# Side-chain swaps in an antibody Fv directed at a DnaB-like helicase domain

The target is a DnaB-like helicase N-terminal domain-containing protein from Acinetobacter baumannii, and the sequence used may cover just one domain.

Target: MHNIPMEQAVLTALMTVDNSFDVVSNDLDVECFFPERHKQIFQAIADLANENKPYDFVMVEQQLKQKNVIHLMGGSEYLLQMSSEAPS

Starting Fv: VH: QVQLKESGPGLVAPSQSLSITCTVSGLSLTDVHINWVRQPPGKGLEWLGMILDTGGTEYNSTLKSRLSISKDNSKSQIFLKMNSLQTIDDARYYCVRHDIDRGFPMYWGQGTLVTVSA VL: QAVVTQESALTTSPGETVTLTCRSSTGAVTDYNYANWVQEKPDHLFTGLIGATSKRVPGVPARFSGSLIGDKAALTITGAQTEDEAIYFCALWFDGEWVFGGGTKLTVL

Computed backbone of the complex, before any changes:
């Protein structure tokens, strides 16, 4: 019932397309994501968006570091790996 | 069905290096974090370090200079190397996996006893 | 250097509810410490019970629950059983390191 590649593609698109969170925020919430690390990435995006801050890879990475969760999520390597493998 | 089994030398002479292998069956090492934890006789637990699903490592800051953790994904094996053993390093050594999808719960191996003696 | 503190020993009776606590020297325990609870039974048998504060490991009996109570992580055993006599460790995540508490010996009489 889970589509991990689809979740990765959605999260990557959110971090690469300016103002994309406002387009999807009525349709997506943290419970749409299965892995804990996807929930944390989405929550970081949502928190940044709600503070009117950028939510690109650098900002999301920094948010996860401030929350002390980046290493448990597979490190910054996971964010980079996810973006390089996202389908178009 | 997932199993973790540690295999180590049992007895190590002082000042020598320790090598322990954790063999994992039932899942891919690209889906988990693996930790090393030890318990000295009659004492509590000490976290030594971990290797991430992505291959990055983190170490206990007080032991970092003596530790190396690596893995071979194709053999489903994780390796702990610790240098310059002394009697304070007597312990049962465990590999412990985290399920990174479910909030990092711990699943433990049986542990292997290491004794440092002349 | 974070220190994680647990009660050294607690005693309960079958059918009673008992709560074990886990305190951090650095401040309040939060969900970002990803509190884990682990049971040790003879001979050196370790079983994970709880991760991420409250998420029960599959197969762990429902009488085990995890929460935050005040500034601490807590493990509650609702309706303790004689087989629950064991040593219970908590572990907290601190920015790049797991730190274990000293363990609580639970006696069920």
């Amino acid at each position: 019932m889970h589509n991990i590649p689809m979740e990765q593609a959605v999260l990557t698109a959110l971090m690469t397309v300016d103002n994309s969170f406002d387009v999807v925020s009525n349709d997506l919430d943290v419970e749409c994501f299965f892995p804990e690390r996807h929930k944390q990435i989405f929550q970081a995006i949502a928190d940044l968006a709600n503070e009117n801050k950028p939510y690109d890879f650098v900002m999301v990475e920094q948010q996860l570091k401030q929350k002390n969760v980046i290493h448990l999520m597979g490190g910054s390597e996971y964010l980079l790996q996810m973006s390089s493998e996202a389908p178009s | 069905q997932v199993q973790l089994k540690e295999s180590g030398p049992g007895l190590v002479a002082p000042s020598q290096s320790l090598s322990i292998t954790c063999t994992v069956s039932g899942l891919s090492l690209t889906d988990v974090h693996i930790n090393w934890v030890r318990q000295p006789p009659g004492k509590g637990l000490e976290w030594l370090g971990m290797i991430l699903d992505t291959g990055g490592t983190e170490y206990n800051s007080t032991l970092k200079s003596r530790l190396s953790i690596s893995k071979d994904n194709s053999k489903s094996q994780i390796f702990l190397k610790m240098n310059s053993l002394q009697t304070i390093d007597d312990a049962r050594y465990y590999c412990v996996r985290h399920d990174i999808d479910r909030g990092f719960p711990m699943y433990w191996g049986q542990g292997t006893l290491v004794t440092v003696s002349a | 250097q974070a220190v994680v503190t647990q009660e050294s020993a607690l005693t309960t009776s079958p059918g009673e509810t008992v709560t074990l606590t886990c305190r951090s020297s650095t401040g309040a325990v939060t969900d970002y410490n990803y509190a884990n609870w682990v049971q040790e039974k003879p001979d050196h048998l370790f079983t994970g019970l709880i991760g991420a504060t409250s998420k029960r490991v599959p197969g762990v009996p429902a009488r085990f629950s995890g929460s935050l109570i005040g500034d601490k992580a807590a493990l509650t055993i609702t309706g303790a059983q004689t087989e629950d006599e064991a040593i219970y460790f908590c572990a907290l995540w601190f920015d790049g390191e797991w730190v274990f508490g000293g363990g609580t010996k639970l006696t069920v009489l």

The site spans helices and loops, with a largely polar stretch from Phe34 to Gln40 and another from Lys67 to Tyr78 that includes hydrophobic Val69 and Leu72. Binder residues are labelled heavy or light and numbered sequentially along each chain; all other residues are the target's. Every structure and outcome here is computed rather than measured. Each mutant is compared with the template, the best design up to that point.

## 1. Heavy I100Y and light Y32N

Against the target, this mutant is predicted to perform worse than the template. In the starting design, heavy Ile100 rests against Arg37 and light Tyr32 against Lys67. One side chain grows and the other shrinks, but the mutant has no reliable pose to show which matters.

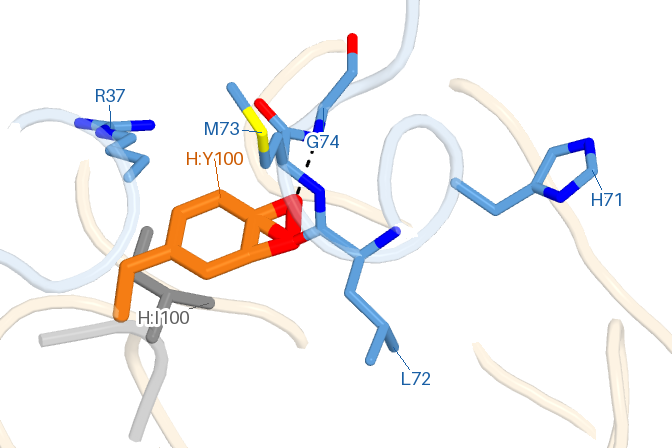
Heavy I100Y near target Arg37 and Leu72, with the old side chain gray, the new one orange and target residues blue. Each close-up shows one of several predicted models, with close polar atoms joined by dashes; some don't hold up in repeat predictions, and the text doesn't count them.

## 2. Heavy D53S and heavy F104A

With these swaps in place, predicted binding is far weaker. Serine cannot keep heavy Asp53's salt bridge to Arg37, and alanine lacks the ring that heavy Phe104 lays against Glu36 and Leu72. Either loss could contribute, and the mutant's placement is uncertain.

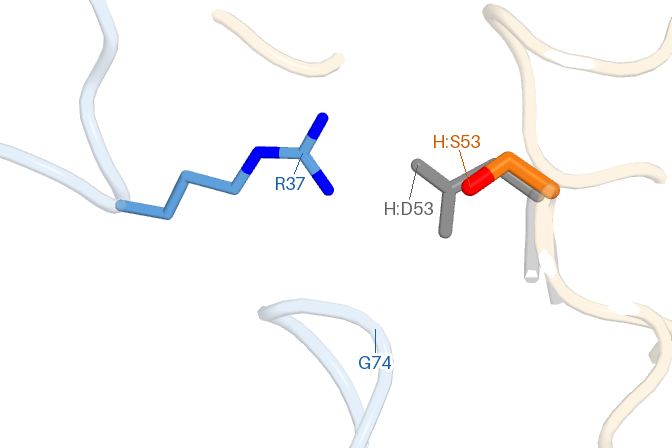
Heavy D53S, laid onto the template's pose, with target Arg37 and Gly74.

## 3. Heavy G103P

This swap seems to help predicted binding greatly, and the mutant becomes the template. Heavy Gly103 only grazes Glu36, whereas proline packs against it. Heavy Ile100 gains contact with Pro35 and a main-chain hydrogen bond to Glu36, while heavy His33 loses its hold on Leu72 and heavy Leu52 leaves Gly74. Proline restricts the backbone, so it may hold heavy CDR3 in a shape that suits this edge of the site.

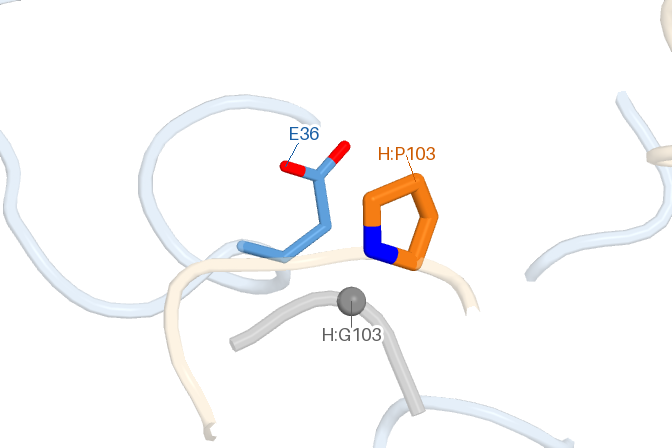
Heavy G103P with target Glu36.

## 4. Heavy D101L and heavy P103M

The modelled mutant performs worse than the template, and its pose shifts. Heavy Leu101 lies against Val30 and Gln43 instead of Phe34, and heavy Met103 drops the Glu36 contact. Heavy Asp31 picks up Phe34 and Glu36, but heavy Ile100 loses its Pro35 contact and main-chain bond, consistent with a loop that depends on the proline.

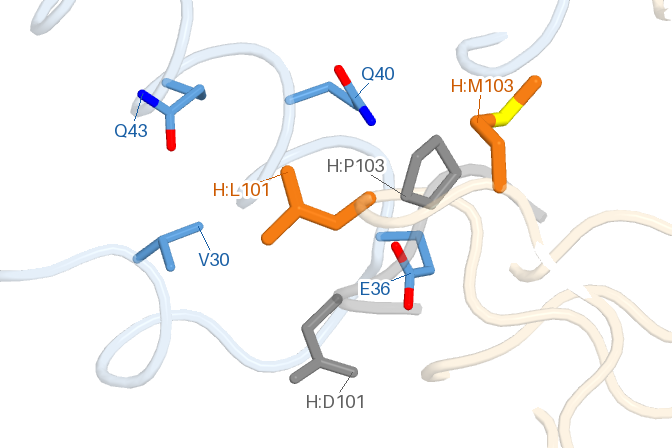
Heavy D101L and P103M, with the template laid onto the mutant's pose, near target Val30, Glu36 and Gln43.

## 5. Heavy P105T and light V57I

With both swaps in place, predicted binding is stronger, and both are carried forward. Neither position touches the target steadily, before or after. Elsewhere, heavy Pro103 gains Leu72 and heavy Phe104 gains Val69, while light Trp93 loses Leu72. The effect is presumably indirect and cannot be assigned to either swap.

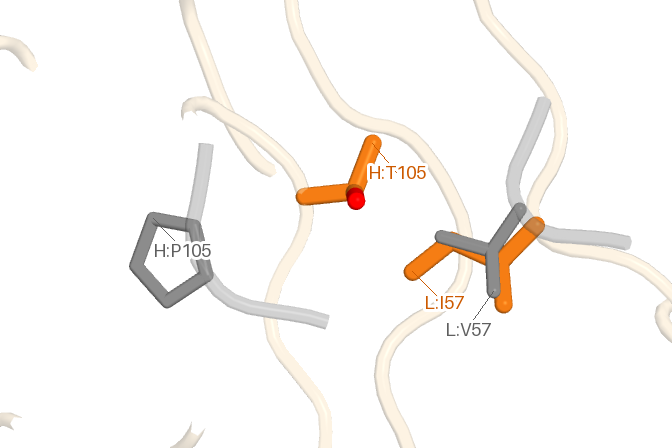
Heavy P105T and light V57I, with no target residue close enough to draw.

## 6. Heavy I100Q and heavy D101M

This pair seems to hurt predicted binding badly. Heavy Ile100 packs against Phe34 and Pro35 and bonds to the Glu36 backbone, whereas glutamine merely brushes Glu36. Heavy Met101 also gives up the aspartate's contact with Phe34. A polar amide is probably a poor match for these two nonpolar rings, though the swaps are not separated.

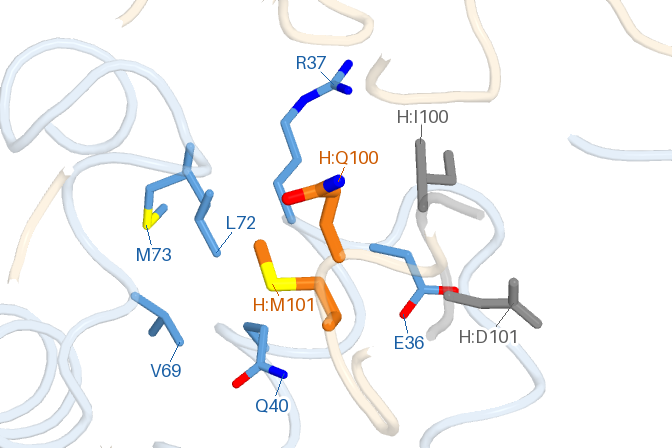
Heavy I100Q and D101M, with the template laid onto the mutant's pose, near target Glu36, Arg37 and Leu72.

## 7. Light Y32H and light G96H

This form is expected to perform worse than the template. Light His32 keeps the tyrosine's packing against Lys67 and its main-chain bond to Asn68, and light His96 packs against His71, which glycine hardly reaches. Leu72 trades heavy Pro103 for heavy Met50 and light Trp93. These contacts do not explain the decline.

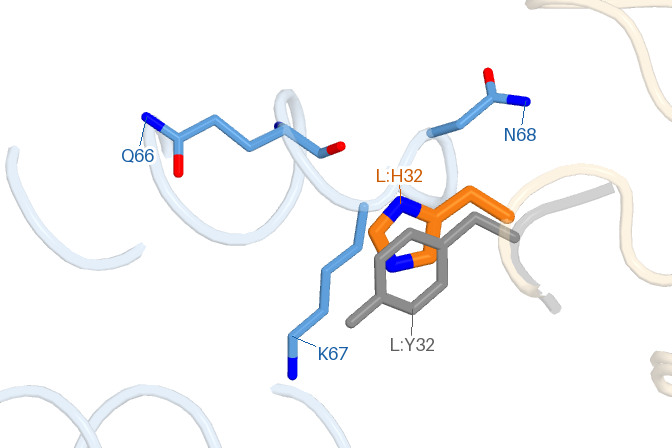
Light Y32H with target Gln66, Lys67 and Asn68.

## 8. Heavy H33V and light Y32E

With these swaps, computed binding is much weaker, and no dependable pose emerges. Heavy His33 only skims Leu72 in the template, while light Tyr32 lies against Lys67. Glutamate could pair with that lysine in principle, but it lacks a flat ring to support the lysine's hydrocarbon stem.

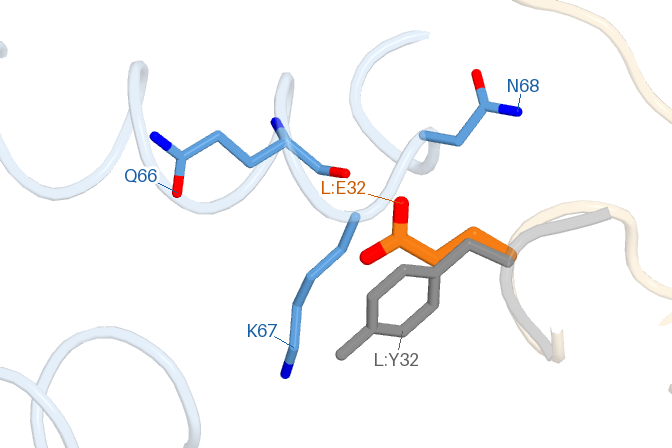
Light Y32E, laid onto the template's pose, with target Gln66, Lys67 and Asn68.

## 9. Light Y32L and light Y34R

The two swaps appear very damaging to predicted binding, leaving the pose unresolved. Both light CDR1 rings go, including light Tyr34, which hydrogen-bonds to the Lys67 backbone and packs against Val69. Arginine may fit poorly between a lysine and a nonpolar side chain.

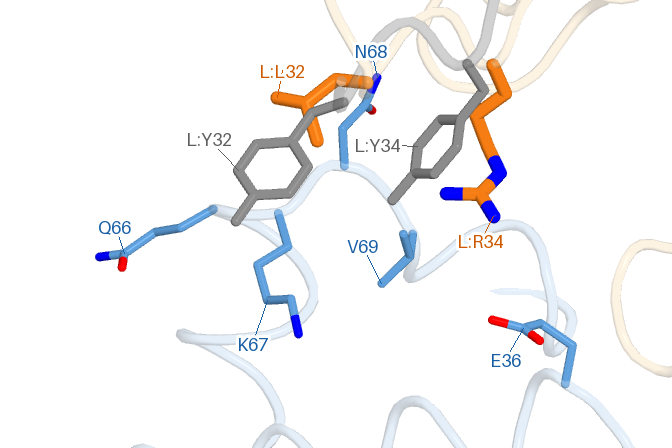
Light Y32L and Y34R near target Lys67, Asn68 and Val69.

## 10. Light Y34N and light F94D

This mutant is predicted to fare far worse than the template. Light Asn34 loses the tyrosine's Lys67 bond and Val69 packing, and light Asp94 loses the phenylalanine's faint touch on Asn68. The pose shifts, and heavy-chain contacts with Val69 and Leu72 fall away. Asparagine is probably too short to do the tyrosine's job.

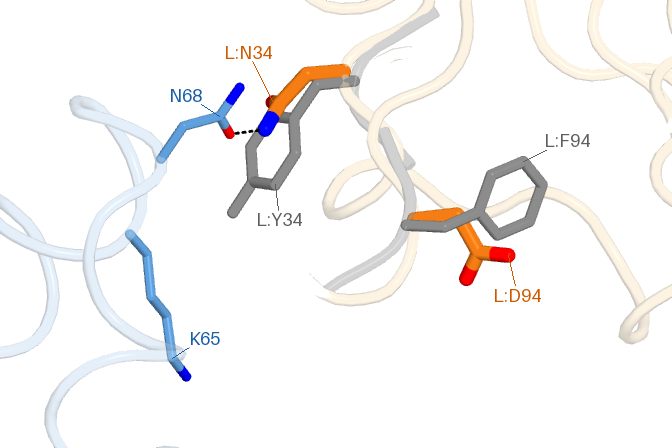
Light Y34N and F94D, with the template laid onto the mutant's pose, near target Lys65 and Asn68.

## 11. Light Y34W

With light Y34W alone, predicted binding is weaker. Tryptophan still packs against Val69, but the bond to the Lys67 backbone disappears, as does heavy Phe104's contact with Val69. An aromatic ring thus seems insufficient without tyrosine's shape and hydroxyl.

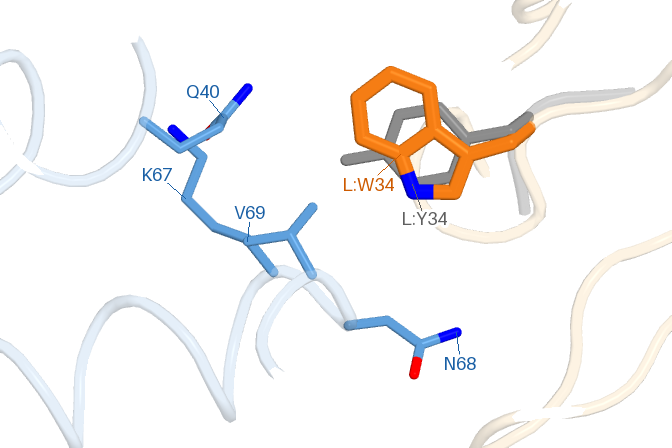
Light Y34W with target Gln40, Lys67, Asn68 and Val69.

## 12. Heavy E58T and heavy F104L

These swaps seem to cost a great deal of predicted binding. Heavy Thr58 scarcely reaches His71, against which the longer glutamate packs. Heavy Leu104 meets Glu36 instead of Val69 and Leu72, and light Trp93 replaces heavy Pro103 on Leu72. Thinner coverage of this patch is a plausible cause.

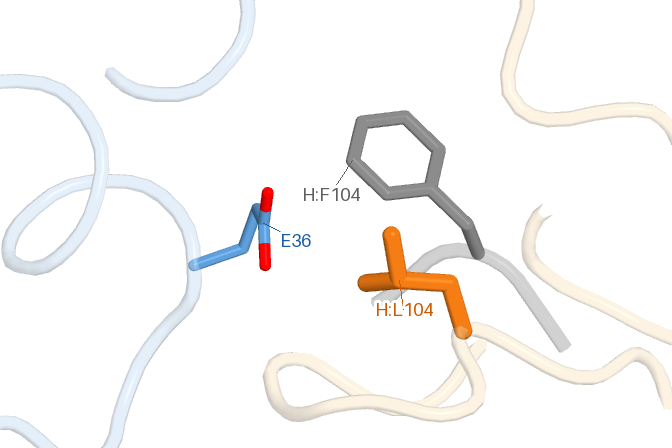
Heavy F104L, with the template laid onto the mutant's pose, near target Glu36.

## 13. Heavy H98K and light G96T

This form is predicted to outperform the template and replaces it. Light Thr96 packs against His71, which glycine only grazes, while heavy position 98 makes no steady contact with either side chain. Heavy Met50 and light Tyr34 gain Leu72, and heavy Thr54 gains Tyr78. Heavy Pro103 leaves Leu72, and heavy Phe104 leaves both Val69 and Leu72. Light His96 also reaches His71 in mutant 7, so that contact alone does not explain the gain, and heavy Lys98 may act indirectly.

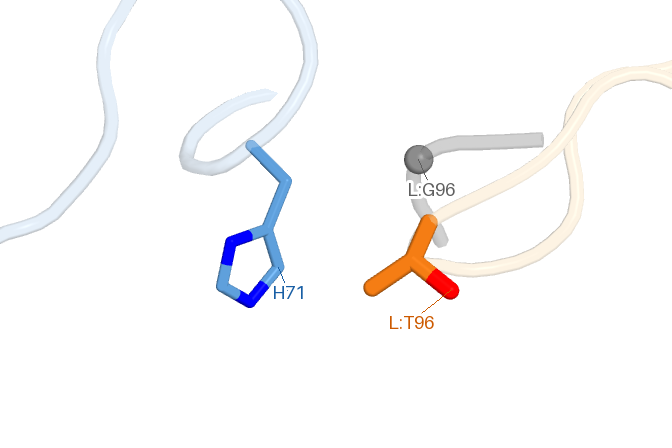
Light G96T with target His71.

## 14. Heavy L52D and light Y32F

With this pair in place, modelled binding is far weaker, and the Fv docks differently. Heavy Leu52 packs against Met73, whereas aspartate pairs with Lys65 and bonds to Ser76, but sits near like-charged Glu61. Light Phe32 leaves Lys67 and Asn68 for Gln8, Ala9 and Glu85. A charge beside nonpolar Met73 may disfavor the original pose, although the lost hydroxyl could also matter.

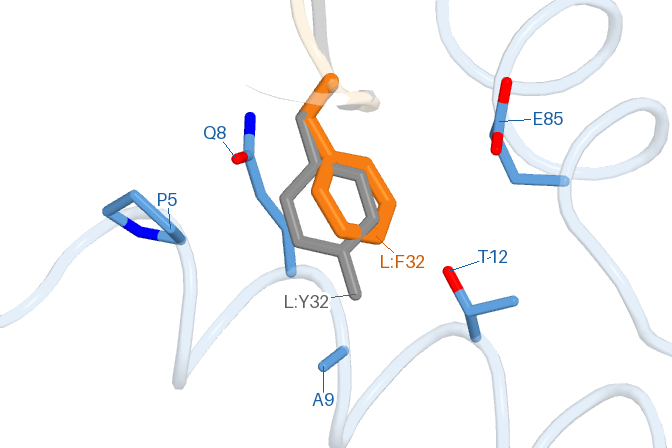
Light Y32F, with the template laid onto the mutant's pose, near target Gln8, Ala9 and Glu85.

## 15. Light Y34S

This single swap seems to hurt predicted binding severely, and no convincing pose remains. In the template, light Tyr34 bonds to the Lys67 backbone and covers Val69 and Leu72. Serine keeps a hydroxyl but has neither the reach nor the ring. Together with the tryptophan result, this suggests that both ring and hydroxyl count.

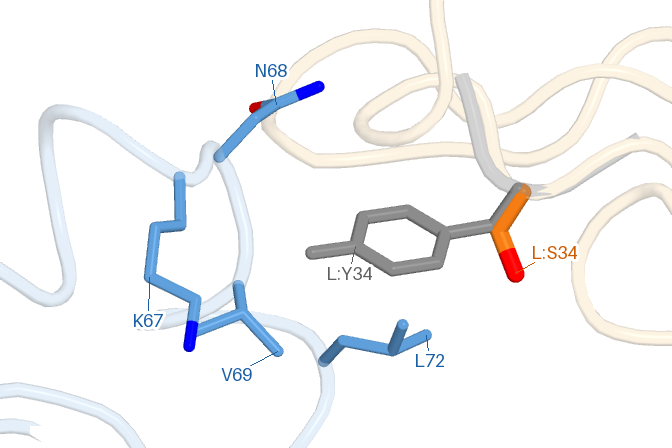
Light Y34S, laid onto the template's pose, with target Lys67, Val69 and Leu72.

## 16. Heavy I100R and light Y32H

The mutant is expected to perform far worse than the template, and it cannot be placed reliably. Arginine puts a positive charge where heavy Ile100 meets Phe34 and Pro35, close to Arg37. Histidine preserves light Tyr32's contacts in mutant 7, which casts suspicion on the arginine without isolating it.

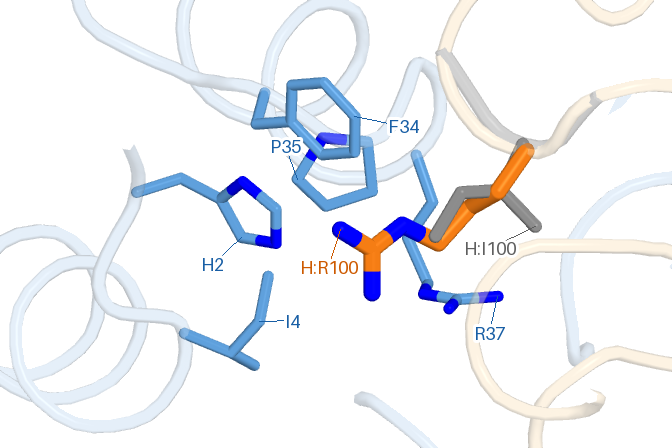
Heavy I100R, laid onto the template's pose, with target Phe34, Pro35 and Arg37.

## 17. Heavy P103R and light Y32V

With these swaps, predicted binding is much weaker and the pose is indeterminate. Arginine might complement Glu36, but it gives up the rigidity of heavy Pro103, which packs there. Valine also removes light Tyr32's ring from Lys67.

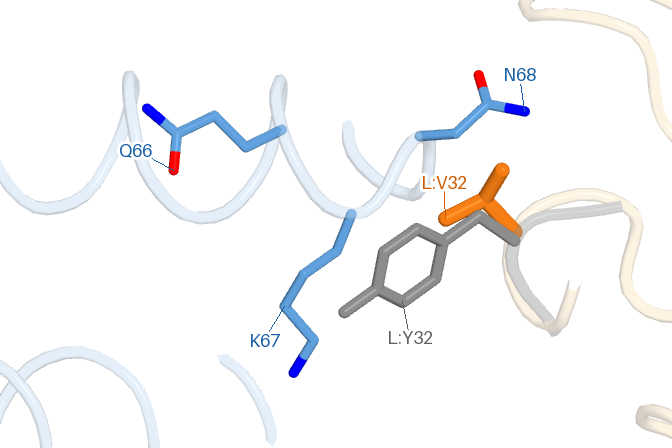
Light Y32V, laid onto the template's pose, with target Gln66, Lys67 and Asn68.

## 18. Heavy L52A and light Y32D

This pair appears highly detrimental to predicted binding and yields no trustworthy pose. Alanine probably falls short of Met73, which heavy Leu52 touches. Aspartate at light position 32, like glutamate earlier, offers Lys67 a charge in place of a packing surface.

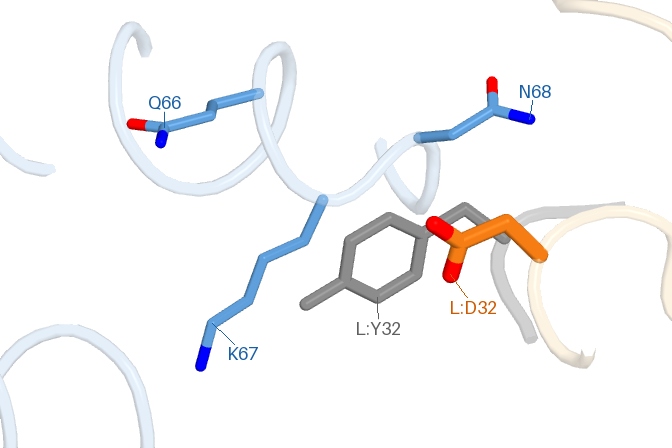
Light Y32D with target Gln66, Lys67 and Asn68.

## What the target favors

The best design is mutant 13, carrying heavy H98K, G103P and P105T with light V57I and G96T. Its modelled interface is confident, and it is predicted to bind far better than the starting Fv.

Final Fv: VH: QVQLKESGPGLVAPSQSLSITCTVSGLSLTDVHINWVRQPPGKGLEWLGMILDTGGTEYNSTLKSRLSISKDNSKSQIFLKMNSLQTIDDARYYCVRKDIDRPFTMYWGQGTLVTVSA VL: QAVVTQESALTTSPGETVTLTCRSSTGAVTDYNYANWVQEKPDHLFTGLIGATSKRIPGVPARFSGSLIGDKAALTITGAQTEDEAIYFCALWFDTEWVFGGGTKLTVL

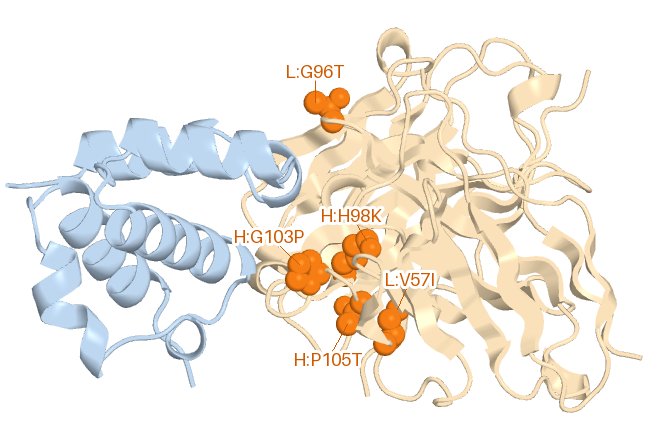
The final complex, with the target pale blue, the binder pale orange and side chains that differ from the start as orange spheres.

The predictions favor nonpolar and aromatic cover for Val69, His71, Leu72 and Met73, supplied by heavy Met50 and Leu52 and light Tyr34, Trp93, Thr96 and Trp98. Across the site, they favor a compact nonpolar side chain at heavy 100 against Phe34 and Pro35, a main-chain bond to Glu36, and an acid at heavy 53 for Arg37. The clearest evidence, from single swaps, is for proline at heavy 103 and for tyrosine at light 34, which combines packing with a bond to the Lys67 backbone.

The predictions disfavor shrinking or enlarging light Tyr34. Every mutant replacing light Tyr32 or heavy Leu52, Ile100, Asp101, Pro103 or Phe104 also falls behind, though always with a second swap present. On that weaker evidence, these residues are best kept, and trading their packing for a seemingly complementary charge is best avoided.